Shaping a nanobody interface against TusB

The nanobody in this study covered a patch of helices and loops on TusB, a sulfurtransferase complex subunit from Vibrio, where aromatic and aliphatic side chains lay among polar and charged ones. All structures were computed and every binding outcome was inferred from them, with nothing measured.

Target sequence: MLHLIKSSHALEEALLLCTASDAIVLLEEAVYAATSVHPLRSLLPKQGVYVLHADVLARGLESRLSTNIPIVDYHQLVDLTVEHSPSLTWS

Starting nanobody: EVQLLESGGGEVQPGGSLRLSCAASGFTVSDYDMSWYRQAPGKQREWVSIIYTDGYTDYAESVKGRFTISRDNAKNTLYLQMSSLRAEDTAVYYCARHNGDLGDEDDPDGDYWGQGTLVTVKP

In silico complex, binder last:
């Protein structure tokens, strides 16, 4: 299953439903949780977590991301939706 | 020398309000991501709020809607405005400055801490 997370306040709930085979994409303001300083980053799984490049770039966060979280473009996001179908969106 | 000095703690009735201050010296508050943490007796220290250099703010779910983090660059001071206080908000509150080393995952907490200010919400 793919979890599309759009805010940090939805992150903790989404993680309760997340299994080891699921993947997570951080979108919109949820991309702040991928920064090295964000306290909620410690709740993220070590694998299967991604962050959308467009949303990082829009917020000027490229140099502030944790090195352990892959950055994906829109094409790679589509591939993740196919690989991890179905998708859930969290706002 | 980097120093953080918290003040504004005290006793308050349930539903009351307090504003905590964190006076910074040795650095400019707006150049760093800053946080508030708290530690209740017998519990682990927990995150309360963060403010990023760009002004983005985030909050722990337990305080969201009741607490507001802010800063005053002219006074070089970080604030936590607390309202609708509850007994479970009783704790020592600490401000923290996060390290500016980007891309380093080894410091999930702040690099520099104040000594804390006690907030007691009376029953």
């Amino acid at each position: 299953m793919l979890h599309l997370i759009k805010s940090s306040h939805a992150l903790e709930e989404a993680l309760l439903l997340c299994t080891a085979s699921d993947a997570i994409v951080l979108l919109e303001e949820a991309v702040y949780a991928a920064t090295s300083v964000h306290p909620l980053r410690s709740l993220l799984p070590k694998q299967g977590v991604y962050v959308l490049h467009a949303d990082v770039l829009a917020r000027g966060l490229e140099s502030r991301l944790s090195t352990n979280i892959p950055i994906v473009d829109y094409h790679q996001l589509v591939d993740l939706t196919v690989e991890h179908s179905p998708s859930l969106t969290w706002s | 020398e980097v120093q953080l000095l918290e003040s504004g703690g005290g006793e308050v009735q349930p539903g009351g309000s307090l504003r905590l201050s964190c006076a910074a010296s040795g650095f400019t508050v707006s150049d760093y991501d800053m946080s508030w943490y708290r530690q209740a007796p017998g519990k682990q220290r927990e995150w309360v709020s963060i403010i990023y250099t760009d002004g983005y703010t985030d909050y722990a779910e337990s305080v969201k809607g009741r607490f507001t983090i802010s800063r005053d660059n002219a006074k070089n001071t970080l604030y936590l405005q607390m309202s609708s206080l509850r007994a479970e908000d009783t704790a020592v509150y600490y401000c923290a400055r996060h390290n500016g080393d980007l891309g380093d995952e080894d410091d999930p907490d702040g690099d520099y801490w104040g000594q804390g200010t006690l907030v007691t919400v009376k029953p």

Residues are numbered sequentially along each chain, without an antibody numbering scheme. In the starting model, the binder's second complementarity-determining loop, CDR2, lay over target Tyr32 and the loop from Thr35 to His38. CDR1 and CDR3 both reached target Val37, while the binder's framework Trp47 rested on target Pro39 and Leu40. Each round introduced mutations into the best design so far and was judged against it.

Round 1. Once aspartate 33 was changed to tyrosine in CDR1 and glycine 103 to asparagine in CDR3, the binder was predicted to grip the target far more loosely. Binder Asp33 had leaned on target Val37 and formed a salt bridge with Arg64, while Gly103 only grazed target Thr67. The variant could not be placed reliably. Losing the charge opposite the arginine was a plausible cause, although the mutations were not separated. Both were dropped.

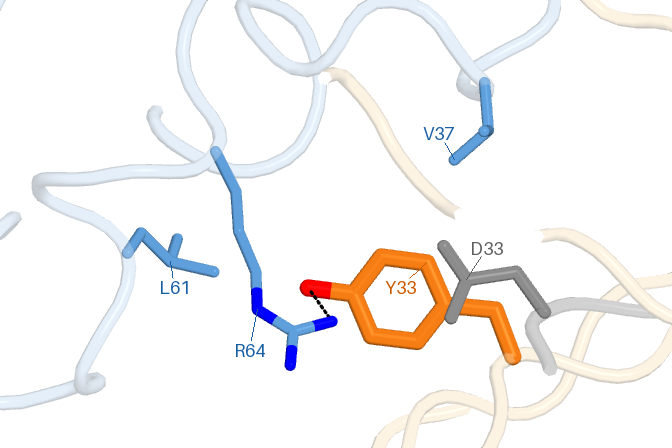
Aspartate 33 to tyrosine near target Val37, Leu61 and Arg64, with the old side chain gray, the new one orange and target residues blue. Throughout, dashed lines are the polar contacts of just the one model drawn; only those that persist from model to model count as bonds in the text.

Round 2. For the binder carrying aspartate 54 to proline, the modelled association was strongly disfavored relative to the starting design. This CDR2 aspartate had formed a hydrogen bond with target Tyr32, and no dependable binding arrangement emerged after the change. A proline side chain cannot make that bond, and its ring restricts the backbone, so either effect may have contributed. Asp54 stayed.

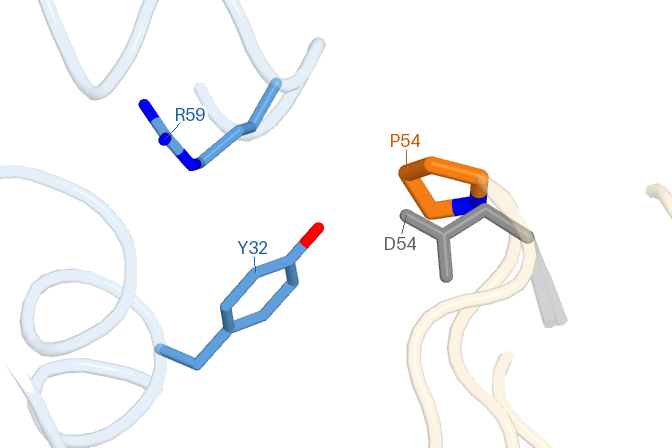
Aspartate 54 to proline, beside target Tyr32 and Arg59.

Round 3. When aspartate 54 to valine and tyrosine 56 to methionine were introduced into CDR2, predicted binding declined sharply. Both original residues had engaged target Tyr32, Asp54 by a hydrogen bond and Tyr56 by packing that extended to target Glu29. The variant's position was uncertain. It had given up a polar group and an aromatic ring together, so neither loss could be singled out, and the pair was discarded.

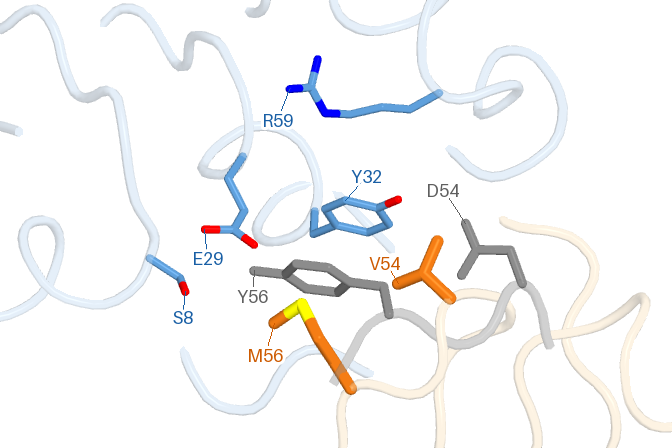
Aspartate 54 to valine and tyrosine 56 to methionine, with target Ser8, Glu29, Tyr32 and Arg59.

Round 4. Scoring aspartate 54 to serine with aspartate 58 to glutamate suggested much poorer computed binding. In CDR2, Asp54 had hydrogen-bonded to target Tyr32, and Asp58 to target Ser8 and His38. Serine is shorter than aspartate and glutamate is longer, so both may have missed the distances those bonds required, though there was no trustworthy complex to inspect. The starting design remained the best so far.

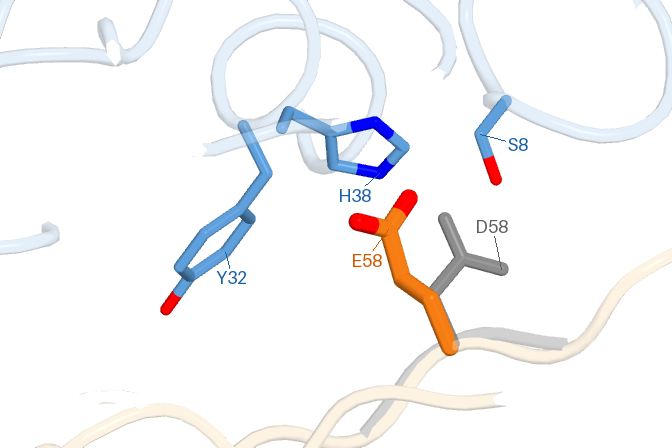
Aspartate 58 to glutamate near target Ser8, Tyr32 and His38, with the variant laid onto the earlier design's pose.

Round 5. The prediction for glycine 103 to histidine was that it left binding roughly unchanged. The glycine's faint touch on target Thr67 disappeared, and the histidine found no lasting partner. Binder Glu105 also lost its hydrogen bond to target Asn68, which suggested that these CDR3 contacts contributed little. The mutation was not kept.

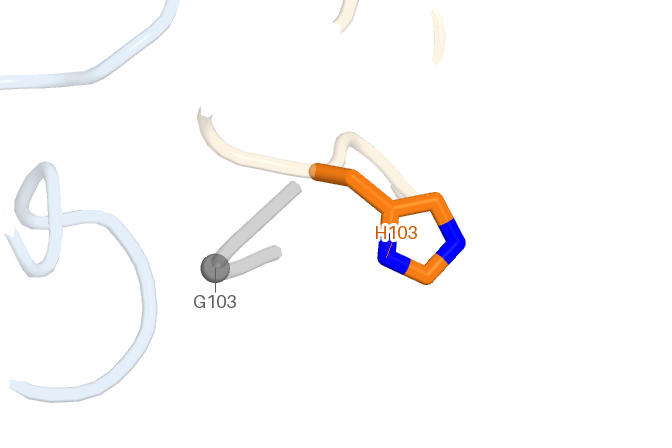
Glycine 103 to histidine, with the old binder laid onto the new pose and no target residue close enough to draw.

Round 6. With glycine 100 changed to glutamate and aspartate 109 to alanine, both in CDR3, the binder was expected to grip the target more tightly. Neither position had made a steady contact before. Glu100 now lay against target Arg64 and formed a salt bridge with it, while Ala109 remained unengaged and the bond from binder Glu105 to target Asn68 was lost. The new charge pair was the likeliest explanation, but neither mutation was tested alone. Both were carried forward.

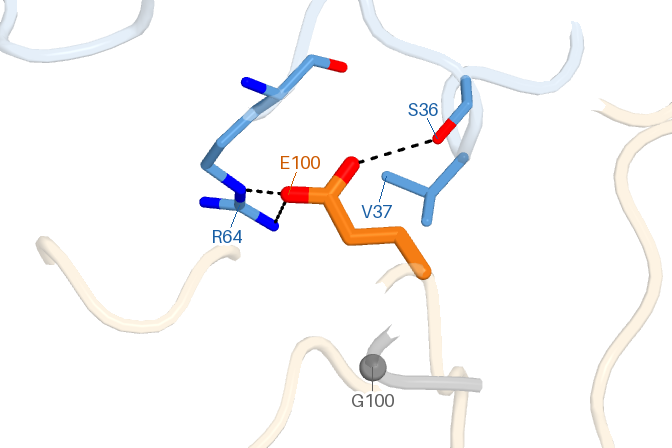
Glycine 100 to glutamate, with target Ser36, Val37 and Arg64.

Round 7. For the binder carrying aspartate 54 to tryptophan and glutamate 100 to glutamine, predicted association was disfavored relative to the best design so far. Trp54 spread across target Tyr32, Leu61 and Arg64 without the aspartate's hydrogen bond, and Gln100 held Arg64 by a hydrogen bond in place of the salt bridge. Binder Tyr52 lost its bond to the target Tyr32 backbone and its packing against Thr35, while binder Tyr56 traded packing for a hydrogen bond at target Glu29. Added contact, including that of binder Trp47 with target His38, apparently did not repay the losses. Neither mutation was retained.

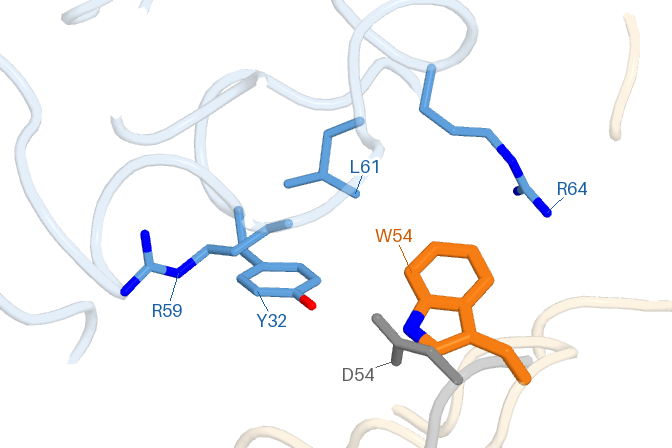
Aspartate 54 to tryptophan, among target Tyr32, Arg59, Leu61 and Arg64.

Round 8. When aspartate 54 to tyrosine was introduced alone, modelled binding fell steeply. Asp54 had both touched and hydrogen-bonded to target Tyr32, and the variant found no convincing placement. Size alone seemed a poor explanation, since the larger tryptophan had been accommodated in round 7. Loss of the aspartate's particular polar fit was more consistent with the results at this position, and Asp54 was kept.

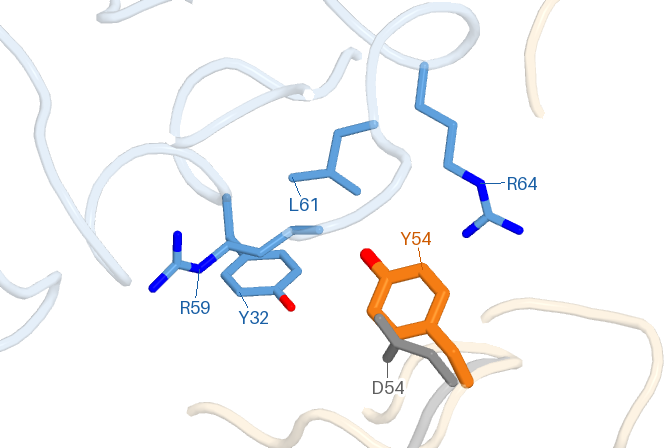
Aspartate 54 to tyrosine, among target Tyr32, Arg59, Leu61 and Arg64.

Round 9. Evaluating aspartate 54 to methionine with proline 108 to asparagine pointed to poorer predicted binding. Met54 only brushed target Tyr32, Arg59, Leu61 and Arg64, and the hydrogen bond was gone. In CDR3, Pro108 had rested on target Val37 and Pro39, whereas Asn108 lay against Ser36 and Val37 and bonded to the Ser36 backbone. Binder Thr53 gained a hydrogen bond to target Arg64. The new bonds seemingly fell short of what they replaced, and the pair was set aside.

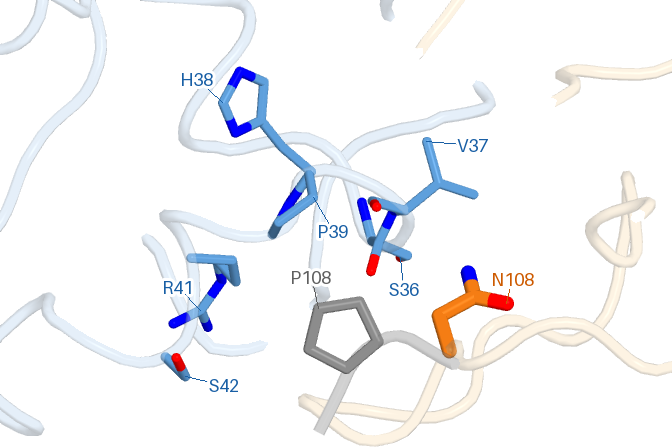
Proline 108 to asparagine, with target Ser36, Val37, His38, Pro39, Arg41 and Ser42.

Round 10. Once aspartate 33 was changed to asparagine and aspartate 104 to threonine, the computed grip on the target was far looser. Binder Asp33 had paired with target Arg64, while Asp104 in CDR3 had touched target Ser66 and hydrogen-bonded to Thr67, including its backbone. No reliable complex was obtained. Asparagine keeps the shape of aspartate without its charge, so this result, like round 1, hinted that the salt bridge mattered, although the change at 104 could also have been responsible. Both aspartates stayed.

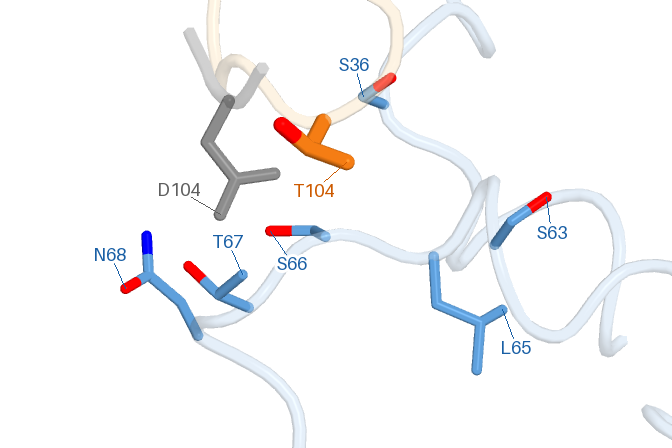
Aspartate 104 to threonine near target Ser66, Thr67 and Asn68, with the variant laid onto the earlier design's pose.

Round 11. Aspartate 107 to glycine together with glycine 110 to valine was predicted to strengthen binding. Neither CDR3 position had held a steady contact, and afterwards Gly107 merely skimmed target Arg41 while Val110 still had no partner. The backbone of binder Gly103, however, gained a hydrogen bond to Arg41. Moving a flexible glycine within the loop may have let it settle differently, since direct contacts explained little. Both mutations joined the best design so far.

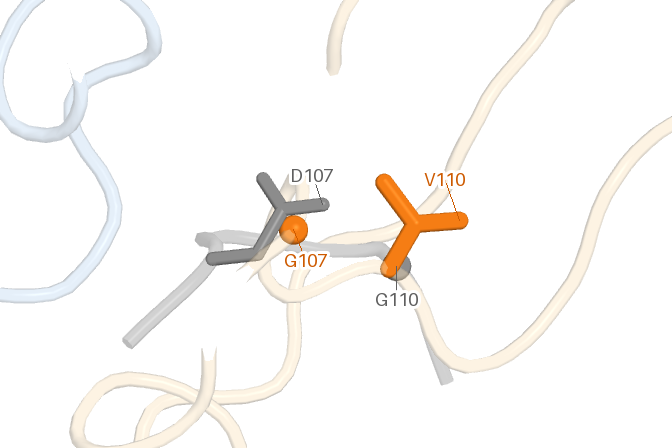
Aspartate 107 to glycine and glycine 110 to valine, with no target residue close enough to draw.

Round 12. For the binder carrying glycine 107 to arginine, modelled association was on par with the best design so far. Like the glycine, Arg107 made only glancing contact with target Arg41. The backbone bond to Arg41 passed from binder Gly103 to Asp104, binder Glu105 gained a salt bridge to target Lys46, and binder Glu100 came away from target Val37. These shifts appeared to cancel, and Gly107 was retained.

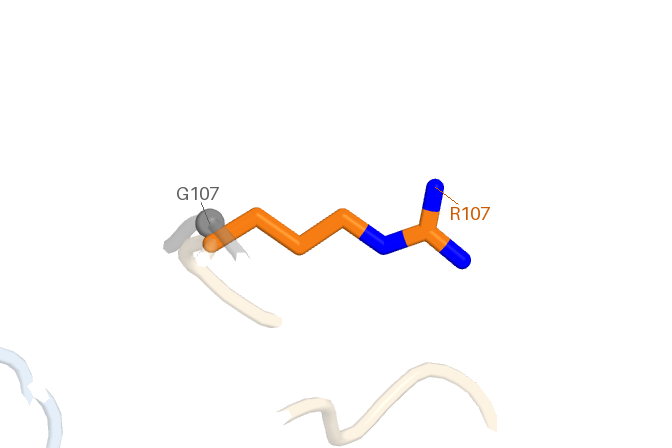
Glycine 107 to arginine, with no target residue near enough to show.

Round 13. When glycine 103 to serine was introduced, predicted binding held about steady. The glycine's backbone hydrogen bond to target Arg41 disappeared, and the serine made no persistent contact. That bond therefore seemed dispensable, which cautioned against crediting it with the gain in round 11. Gly103 was left in place.

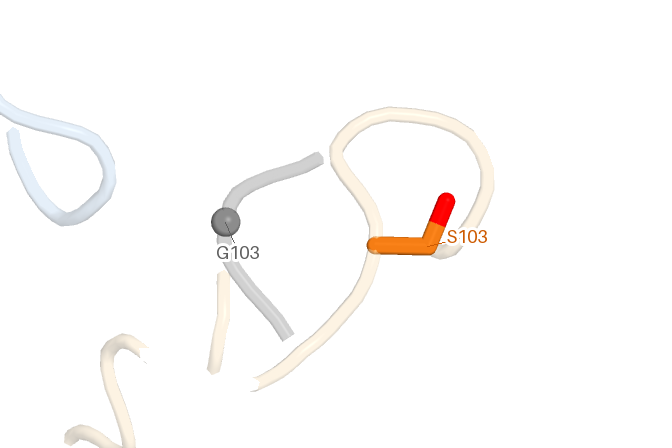
Glycine 103 to serine, with the old binder laid onto the new pose and no target residue within drawing range.

Round 14. Scoring aspartate 54 to leucine with glycine 103 to tyrosine suggested far poorer computed binding. Asp54 had hydrogen-bonded to target Tyr32 and the Gly103 backbone to target Arg41, but the variant's contacts were too uncertain to read. Position 103 had tolerated histidine and serine, so suspicion fell mainly on the nonpolar leucine, without ruling out the tyrosine. The pair was rejected.

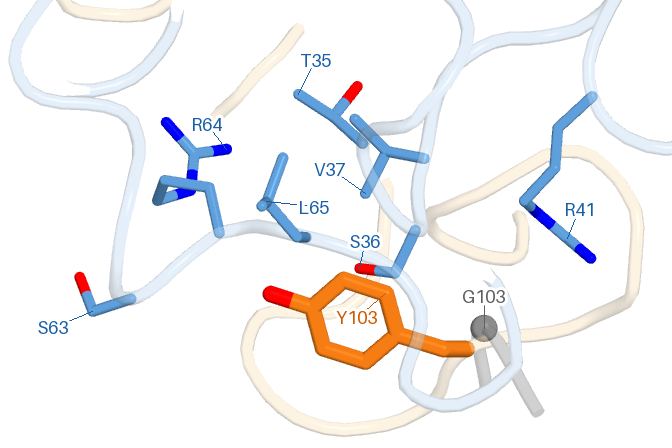
Glycine 103 to tyrosine near target Ser36, Val37, Arg41 and Arg64, with the variant laid onto the earlier design's pose.

Round 15. The prediction for histidine 98 to leucine was stronger binding. This CDR3 position sat against target Val37 both before and after. Binder Ile50 shifted from target Pro39 onto Val37, and binder Trp47 gained contact with target His38. An aliphatic leucine probably suited the valine's nonpolar surface better than a polar imidazole ring did. Because it was made alone, the mutation could be credited with the gain, and it was carried forward.

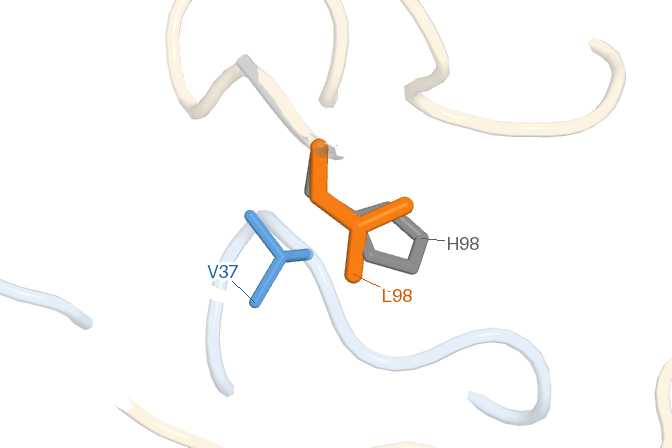
Histidine 98 to leucine, beside target Val37.

Round 16. Once tyrosine 52 was changed to methionine and tyrosine 56 to arginine in CDR2, the binder was expected to hold the target far more loosely. Tyr52 had nestled among target Tyr32, Thr35, Val37 and His38, with hydrogen bonds to Thr35 and the Tyr32 backbone. Met52 kept only the packing against Tyr32. Arg56 preserved the contacts with target Glu29 and Tyr32 and added a salt bridge to Glu29. Elsewhere, binder Ile50 left target Val37 for His38 and Pro39, and the backbones of binder Glu105 and Gly107 released target Arg41. The loss of Tyr52 looked the costlier change, though it was not isolated. Both tyrosines stayed.

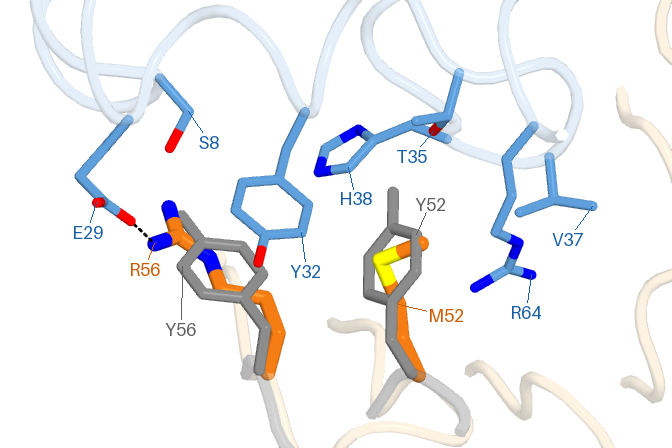
Tyrosine 52 to methionine and tyrosine 56 to arginine, with target Glu29, Tyr32, Thr35, Val37 and His38.

The best design overall came from round 15 and was predicted to bind far better than the start, with a confidently modelled interface. Its mutations all lay in CDR3: histidine 98 to leucine, glycine 100 to glutamate, aspartate 107 to glycine, aspartate 109 to alanine and glycine 110 to valine.

Final nanobody: EVQLLESGGGEVQPGGSLRLSCAASGFTVSDYDMSWYRQAPGKQREWVSIIYTDGYTDYAESVKGRFTISRDNAKNTLYLQMSSLRAEDTAVYYCARLNEDLGDEDGPAVDYWGQGTLVTVKP

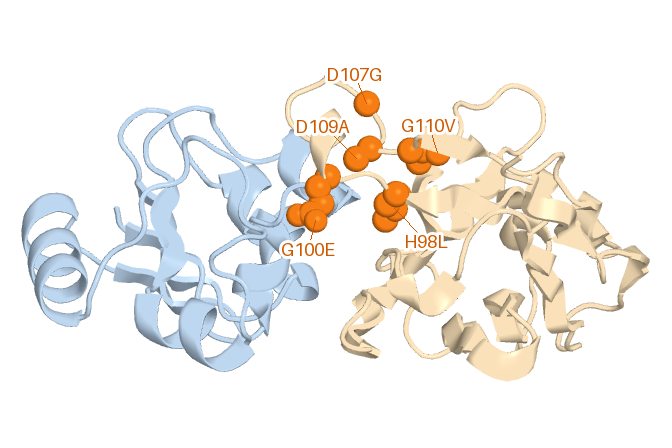
The whole final complex, with the target pale blue, the binder pale orange and side chains that differ from the start as orange spheres.

The predictions favored a binder that met target Tyr32 and its neighbours with aromatic rings and short acidic side chains: tyrosines at 52 and 56, and aspartates at 54 and 58. The evidence was firmest for Asp54, since the others were changed only in pairs. Over target Val37 through Leu40, they favored nonpolar cover from binder Leu98, Ile50 and Trp47. Opposite target Arg64, they favored negative charge from binder Asp33 and Glu100. Near target Arg41, the preferred CDR3 carried Gly107 with Val110 and bonded through its backbone, and positions 103 and 107 tolerated other side chains without benefit.

By the same predictions, the changes to avoid were replacing binder Asp54, neutralizing the acids facing target Arg64, and giving up the combined packing and hydrogen bonding of binder Tyr52, even when a new contact appeared elsewhere.